The target is methylated-DNA--[protein]-cysteine S-methyltransferase from Aurantimonadaceae.

Target sequence: MVETFFLERQRTPIGQLVLLTDADDRLRVADWVDYEVRMHRRLFLQYGSVAIDARAGRSAAYCAFEAYFAGEVGALSSLPVRMNGTPFQCSVWNELLRIPVGTTITYGELARRIGRPTAFRAVGSANGLNTINIVVPCHRVVGANASLTGYGSGLSRKQWLLDHESGRPTMFG

Starting nanobody, numbered sequentially rather than by an antibody scheme: QLQLVESGGGLVQAGGSMRLSCAASRNINDIFVGWHRQAPGKQRELVAKIFISSTDYADSVKGRFTISRDNTKNTVYLQMNSLKVEDTAVYYCAAYDSVERREYWGQGTQVTVSS

Predicted structure:
């Protein structure tokens, strides 16, 4: 039996998000329209064939993203998500969920937290395969000396999200 | 460093159209770029912005102005249609490089809409 996901598109200050939610209103994908080809590829790798239907009304995720971009930077922390990956990938993604809004950790610290302190390259790879942008906060993991590395949605988006979560104003909001 | 040079301003009759250009000194695909304007005696206001394919507009210009980008020429455009006297202002191209955390401003171009 083919699982059904529900599609929404949402305008944000840093691009248009594509959201996929399931029948239980759990967020399965949040990715950018300009990466829609990779989004479908990753969706197939995680779930195989799925039915994608238009959504009537707004998901909880849509409303939470609306609040997040309006300045309620904690609005995403309670959203139910569901991801499907290898045990290693899931350990990385589950640990990402523990990074508080407005903070960052290094790839080395993330590797230590999952019990794999020498595997920071593999951790970086798993971090970059995150399919639920922002809610699973791969943007909060930085390189040594707070350098911006390893963000699959672009370094400009990564820095914007970090500044937004820290309350730093920009000329474009 | 990023330099922004505006062109295309001038005098236009109300109801007319005008296109502003902002030539950037380097690739701007992953740079926030937009137009602000400042009318006499008023504060500078954001008119339109573009980041990758995401565009947004001030309510006062929605449906009349269109921002676009040509990445092969590193140029951002503001197409202004159905111009009103209230659109008279100095228009500034602006960019924000969030990685560098730096704002860039052009010198401005005057747009005057006559009745």
């Amino acid at each position: 039996m083919v699982e059904t996901f529900f599609l929404e598109r949402q305008r944000t200050p840093i691009g248009q998000l594509v959201l996929l939610t399931d029948a239980d209103d759990r967020l399965r994908v949040a990715d950018w329209v300009d990466y829609e080809v990779r989004m479908h590829r990753r969706l197939f790798l995680q779930y195989g064939s799925v039915a994608i239907d238009a959504r009537a009304g707004r998901s909880a995720a849509y409303c939470a993203f609306e609040a997040y971009f309006a300045g309620e930077v904690g609005a995403l922390s309670s959203l139910p998500v569901r991801m499907n990956g290898t045990p290693f990938q899931c350990s990385v993604w589950n640990e990402l969920l523990r990074i508080p809004v407005g903070t960052t950790i290094t790839y080395g610290e993330l590797a230590r937290r999952i019990g794999r302190p020498t595997a920071f390259r593999a951790v970086g790879s798993a971090n970059g395969l995150n399919t639920i942008n922002i809610v699973v906060p791969c943007h909060r993991v930085v390189g040594a000396n707070a350098s911006l590395t390893g963000y699959g949605s672009g370094l400009s988006r990564k820095q914007w999200l970090l500044d937004h979560e820290s309350g730093r104003p920009t000329m474009f909001g | 460093q990023l330099q922004l040079v505006e062109s295309g301003g001038g005098l236009v009759q109300a109801g007319g159209s005008m296109r502003l250009s902002c030539a950037a000194s380097r690739n701007i695909n992953d740079i926030f770029v937009g137009w602000h304007r400042q009318a006499p005696g008023k504060q500078r206001e954001l008119v339109a912005k573009i980041f990758i394919s995401s565009t947004d507009y001030a309510d006062s210009v929605k449906g009349r102005f269109t921002i676009s980008r040509d990445n092969t020429k590193n140029t951002v455009y503001l197409q202004m249609n159905s111009l009103k006297v209230e659109d008279t202002a100095v228009y500034y191209c602006a960019a924000y490089d969030s990685v560098e955390r730096r704002e860039y401003w052009g010198q401005g171009t005057q747009v005057t809409v006559s009745s």

Every structure and effect here was computed, not measured, with outcomes drawn from comparisons of modelled interfaces.

The first design changed the binder's serine 53 to aspartate, in CDR2, and was predicted to strengthen binding. The serine had no consistent partner, whereas the aspartate lay against target Gln16 and hydrogen-bonded to its backbone. A carboxylate reaches farther than a hydroxyl and is a good acceptor, which probably suited this strand. Asp53 became part of the baseline.

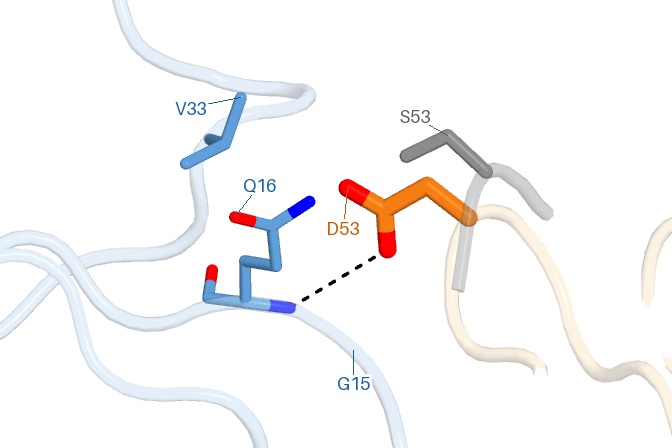
Serine 53 to aspartate near target Gly15, Gln16 and Val33, with the old side chain gray, the new one orange and the target's residues blue. These views use one predicted model apiece and draw its polar contacts as dashes; a bond that most other predictions lack is treated as absent in the text.

Changing valine 99 to leucine in CDR3 was expected to make little difference. Both side chains rested on target Leu155, so the extra carbon apparently added nothing to an existing hydrophobic contact. Valine stayed.

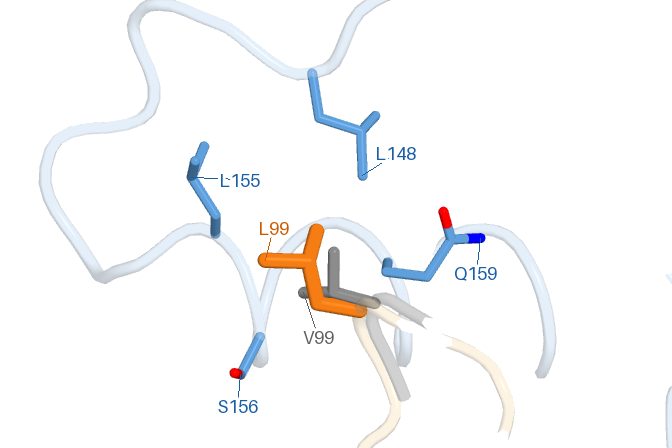
Valine 99 to leucine beside target Leu148, Leu155, Ser156 and Gln159.

The next design paired serine 54 to aspartate with tyrosine 96 to asparagine, and predicted binding weakened sharply. Ser54 in CDR2 had hydrogen-bonded to the backbone of target Thr12, while Tyr96 in CDR3 had covered target Thr170, Met171 and Phe172. The variant could not be placed reliably. Losing either the hydroxyl donor or the broad ring might have been responsible.

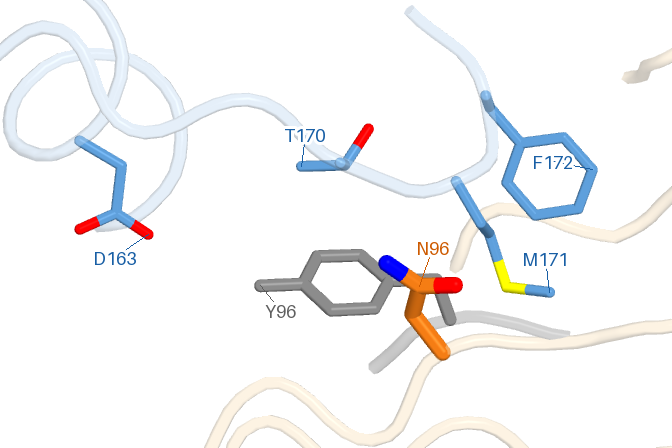
Tyrosine 96 to asparagine, laid onto the baseline pose, near target Thr170, Met171 and Phe172.

Phenylalanine 32 to isoleucine, together with tyrosine 96 to histidine, was expected to hurt badly. In CDR1, Phe32 had sat against a hydrophobic group of target residues: Ile14, Trp160 and Phe172. Isoleucine lacks its flat face, and histidine is smaller and more polar than tyrosine. Poorer packing was a reasonable guess, though the variant's position was uncertain.

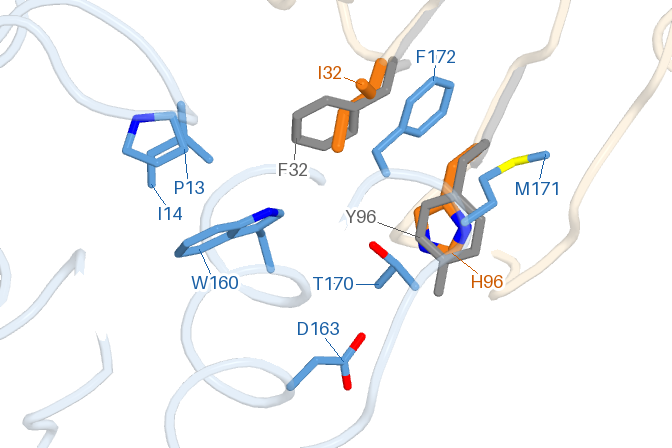
Phenylalanine 32 to isoleucine and tyrosine 96 to histidine among target Ile14, Trp160, Met171 and Phe172.

Combining glycine 34 to proline with serine 54 to leucine was predicted to weaken binding greatly. Gly34 in CDR1 had only grazed target Phe172, and Ser54 had supplied the bond to target Thr12. Proline restricts the backbone and a leucine side chain cannot hydrogen-bond, but no dependable complex emerged to support either explanation.

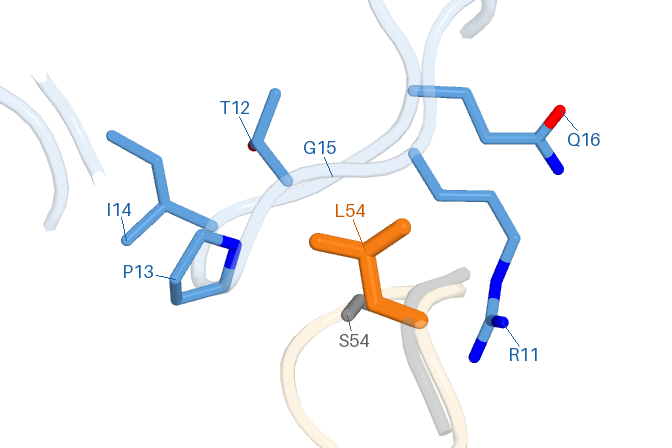
Serine 54 to leucine, superimposed on the baseline pose, along target Arg11 through Gln16.

When phenylalanine 32 to isoleucine came with threonine 55 to leucine, the pair was expected to hurt severely. Thr55 in CDR2 had bonded to target Arg11 through its own backbone, something leucine could in principle preserve. That cast suspicion on the loss of the Phe32 ring, although the replacements were not separated and the new contacts were unresolved.

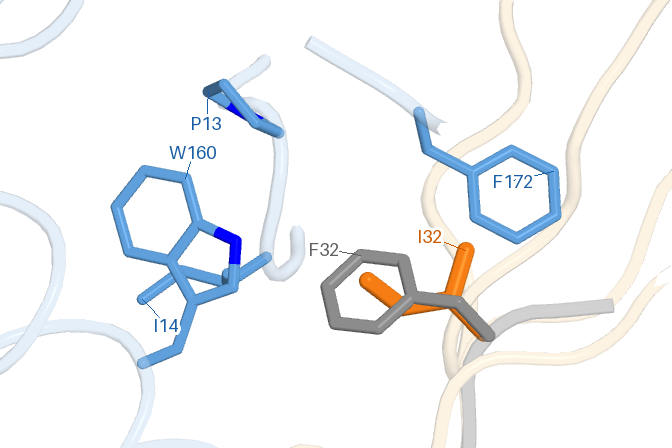
Phenylalanine 32 to isoleucine with target Pro13, Ile14, Trp160 and Phe172.

On its own, glycine 34 to alanine was predicted to weaken binding. The added methyl made fuller contact with target Phe172, and binder Val99 picked up target Leu148, but framework Trp105 lost target Met171. Even this much bulk may have shifted how the target's tail lay on the nanobody.

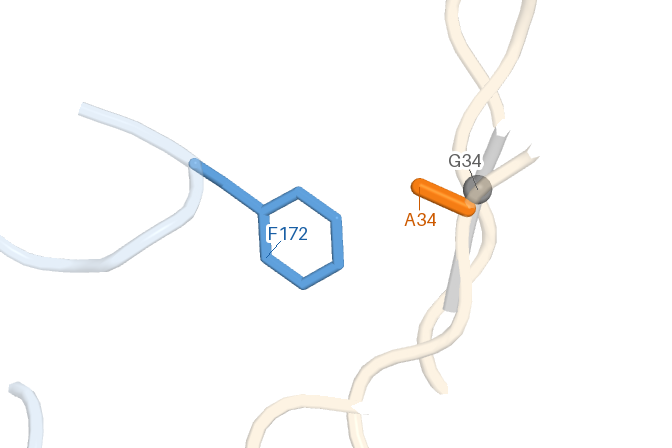
Glycine 34 to alanine next to target Phe172.

Arginine 101 to tyrosine, in CDR3, was expected to hurt a great deal. The arginine had formed a salt bridge with target Asp163, despite lying near the similarly charged target Arg168. With tyrosine, no trustworthy arrangement was found. Exchanging a flexible cation for a rigid, neutral ring probably cost both charge pairing and fit.

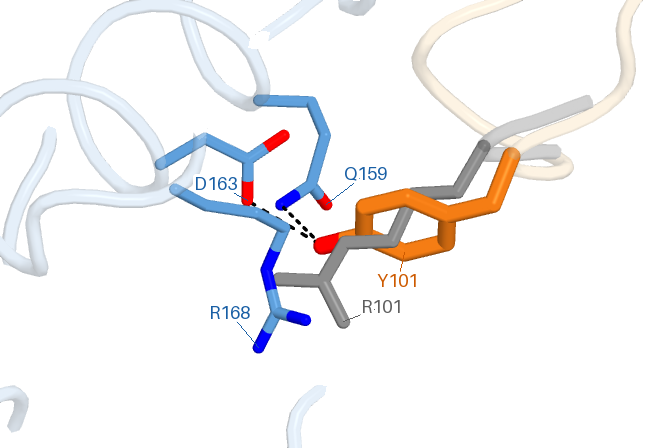
Arginine 101 to tyrosine near target Gln159, Asp163 and Arg168.

A design carrying phenylalanine 32 to methionine and aspartate 53 to leucine had far weaker predicted binding. It removed both the ring facing target Ile14 and Trp160 and the carboxylate beside target Gln16. Either loss could have mattered, and the modelled complex was too uncertain to say more. The baseline still differed from the start only by Asp53.

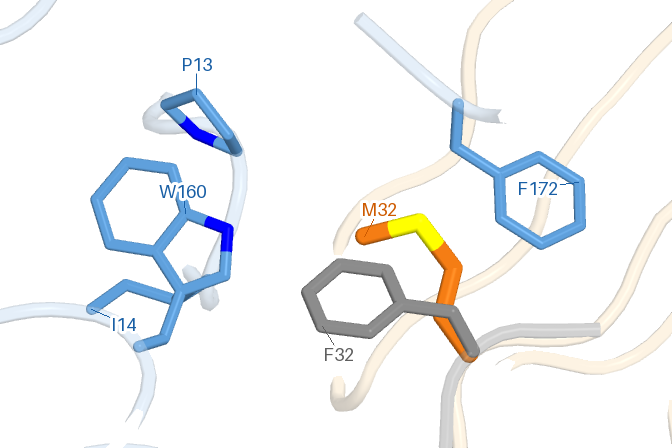
Phenylalanine 32 to methionine, overlaid on the baseline pose, with target Pro13, Ile14, Trp160 and Phe172.

In CDR1, asparagine 29 to arginine was expected to help. The asparagine had made no lasting contact, while the longer arginine just reached target Asp34. So light a touch hardly explained the gain, though attraction between opposite charges may have contributed. Arg29 joined the baseline.

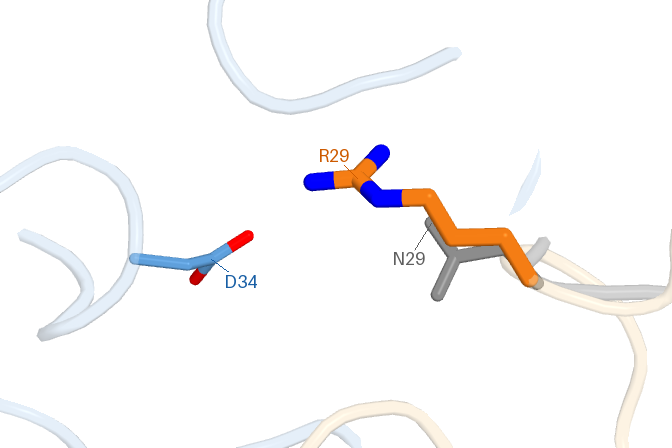
Asparagine 29 to arginine beside target Asp34.

Serine 98 to isoleucine and glutamate 103 to lysine, both in CDR3, were together predicted to strengthen binding. Position 98 traded a hydrogen bond to the backbone of target Ser156 for packing along the target helix at Ser156, Gln159 and Trp160. Position 103 moved from target Met171 to Phe172, as did binder Ala94. Elsewhere, binder Ser54 gained a bond to the backbone of target Pro13, while binder Leu46 and Tyr96 lost touch with target Phe172 and Thr170, respectively. Covering the helix with a branched hydrophobic group was a plausible benefit, but the credit belonged to the pair, and both were carried forward.

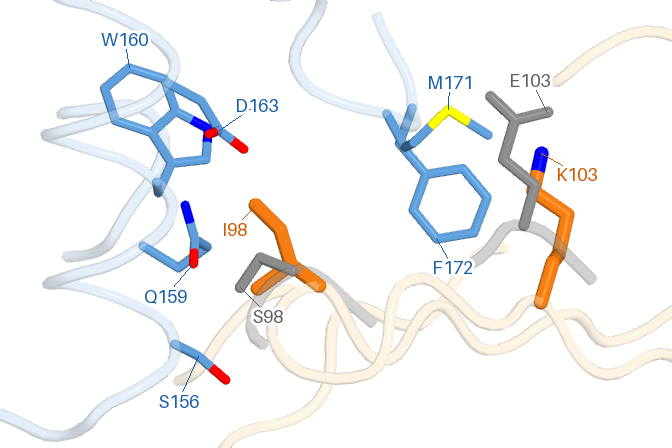
Serine 98 to isoleucine and glutamate 103 to lysine with target Ser156, Gln159, Trp160, Met171 and Phe172.

Against this baseline, isoleucine 52 to leucine plus isoleucine 98 to serine was expected to hurt heavily. Ile52 in CDR2 had leaned on target Asp34, whereas leucine merely brushed that residue and target Ile14 and Arg157. Ser98 recovered its bond to target Ser156 but gave up the helix packing. Binder Ser54 also lost target Pro13, and binder Val99 lost target Leu148. The restored bond apparently could not offset the looser fit.

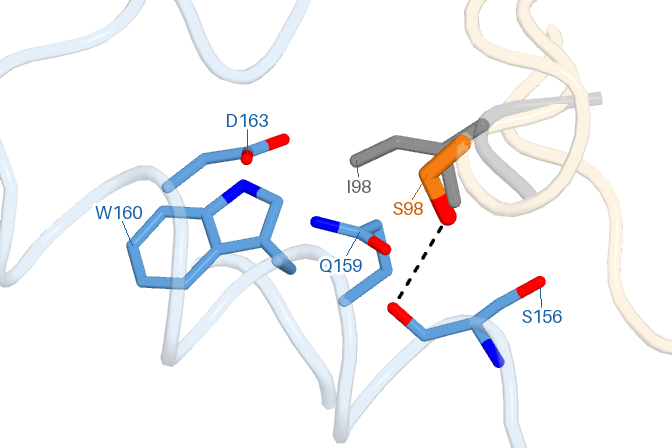
Isoleucine 98 to serine near target Ser156, Gln159, Trp160 and Asp163.

With isoleucine 98 to proline and arginine 101 to glycine, binding was predicted to weaken. Proline still met target Ser156 and Gln159 but missed Trp160. Glycine kept neither the arginine's salt bridge to target Asp163 nor its contact with Gln159, and binder Phe32 came away from target Ile14. Both replacements probably reduced the hold on the helix, in unknown proportions.

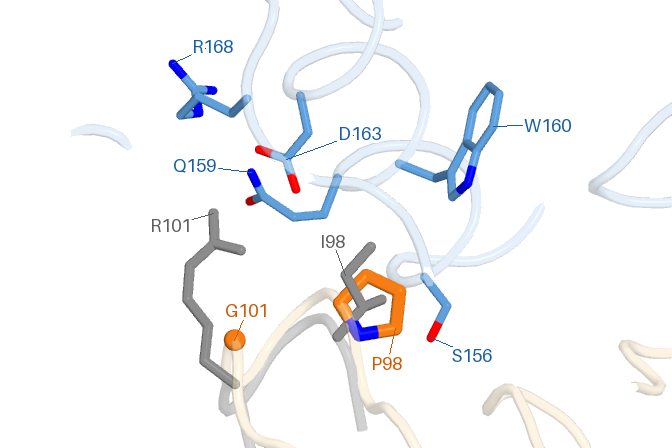
Isoleucine 98 to proline and arginine 101 to glycine with target Ser156, Gln159, Trp160 and Asp163.

The single replacement of aspartate 30 to histidine, in CDR1, was predicted to weaken binding drastically. Asp30 had hydrogen-bonded to target Ser156 through its own backbone, and the variant had no reliable placement. Since histidine offers the same backbone atoms, that contact did not explain the result.

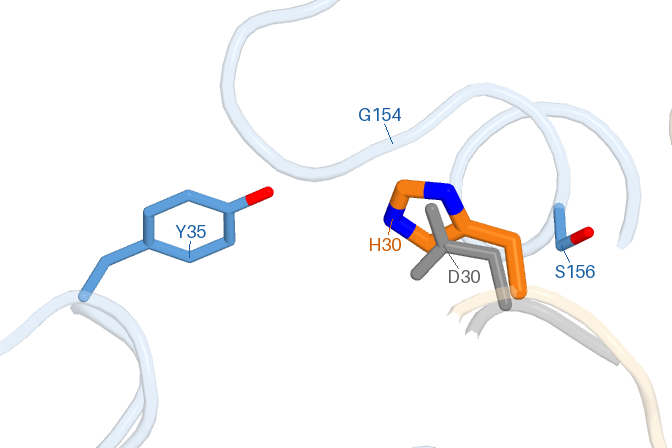
Aspartate 30 to histidine, laid onto the baseline pose, near target Tyr35, Gly154 and Ser156.

Alanine 94 to methionine came next, alongside arginine 101 to tyrosine, a combination expected to hurt greatly. Met94 kept the alanine's contact with target Phe172, but binder His36 and Tyr96 both lost theirs, suggesting crowding. Tyr101 lay against target Asp163 and hydrogen-bonded to it and to Gln159, yet could not form the salt bridge. The tyrosine had already fared poorly alone, so the methionine's share remained unclear.

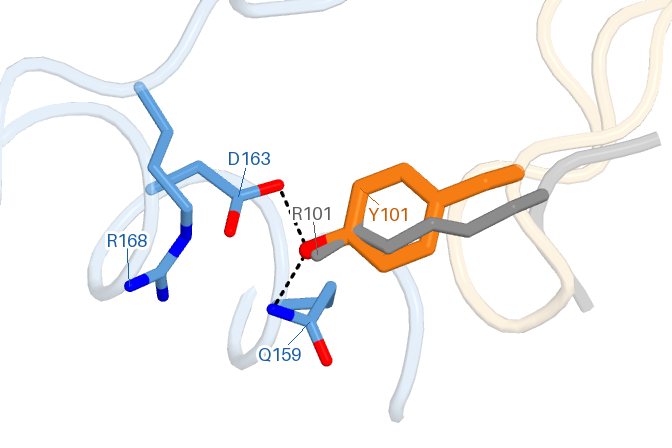
Arginine 101 to tyrosine beside target Gln159, Asp163 and Arg168.

Changing arginine 29 to isoleucine weakened predicted binding. In the current baseline, Arg29 formed a salt bridge with target Asp34, whereas isoleucine found no regular partner. Arginine had thus outranked both a polar and a hydrophobic neutral residue here, consistent with a role for its charge and reach, and it was retained.

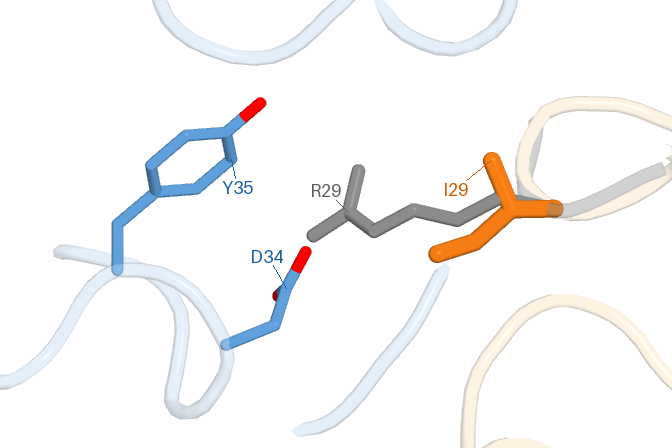
Arginine 29 to isoleucine near target Asp34 and Tyr35.

The best design overall carried asparagine 29 to arginine, serine 53 to aspartate, serine 98 to isoleucine and glutamate 103 to lysine. Its interface was modelled with confidence, and it was predicted to bind far more strongly than the starting nanobody.

Its sequence: QLQLVESGGGLVQAGGSMRLSCAASRNIRDIFVGWHRQAPGKQRELVAKIFIDSTDYADSVKGRFTISRDNTKNTVYLQMNSLKVEDTAVYYCAAYDIVERRKYWGQGTQVTVSS

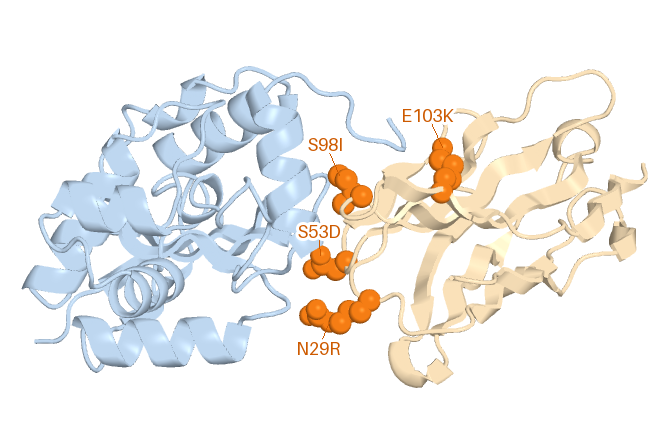
The whole final complex, with the target pale blue, the binder pale orange and the side chains that differ from the start as orange spheres.

For this target, the predictions favored a binder with aromatic rings at 32 and 96, facing target Ile14 and Trp160 on one side and Met171 and Phe172 on the other. They also favored isoleucine at 98 against the helix, accompanied by lysine at 103, although all four positions were only changed in paired replacements. Around that hydrophobic center, they preferred arginines at 29 and 101 opposite target Asp34 and Asp163, and short polar residues, Asp53 and Ser54, along the target backbone from Thr12 to Gln16. Binder position 99 accepted valine or leucine.

The clearest things to avoid were histidine at 30, tyrosine at 101, isoleucine at 29 and even a methyl's added bulk at 34. The paired designs also argued for caution in reshaping the binder's Ile52 or enlarging its Ala94.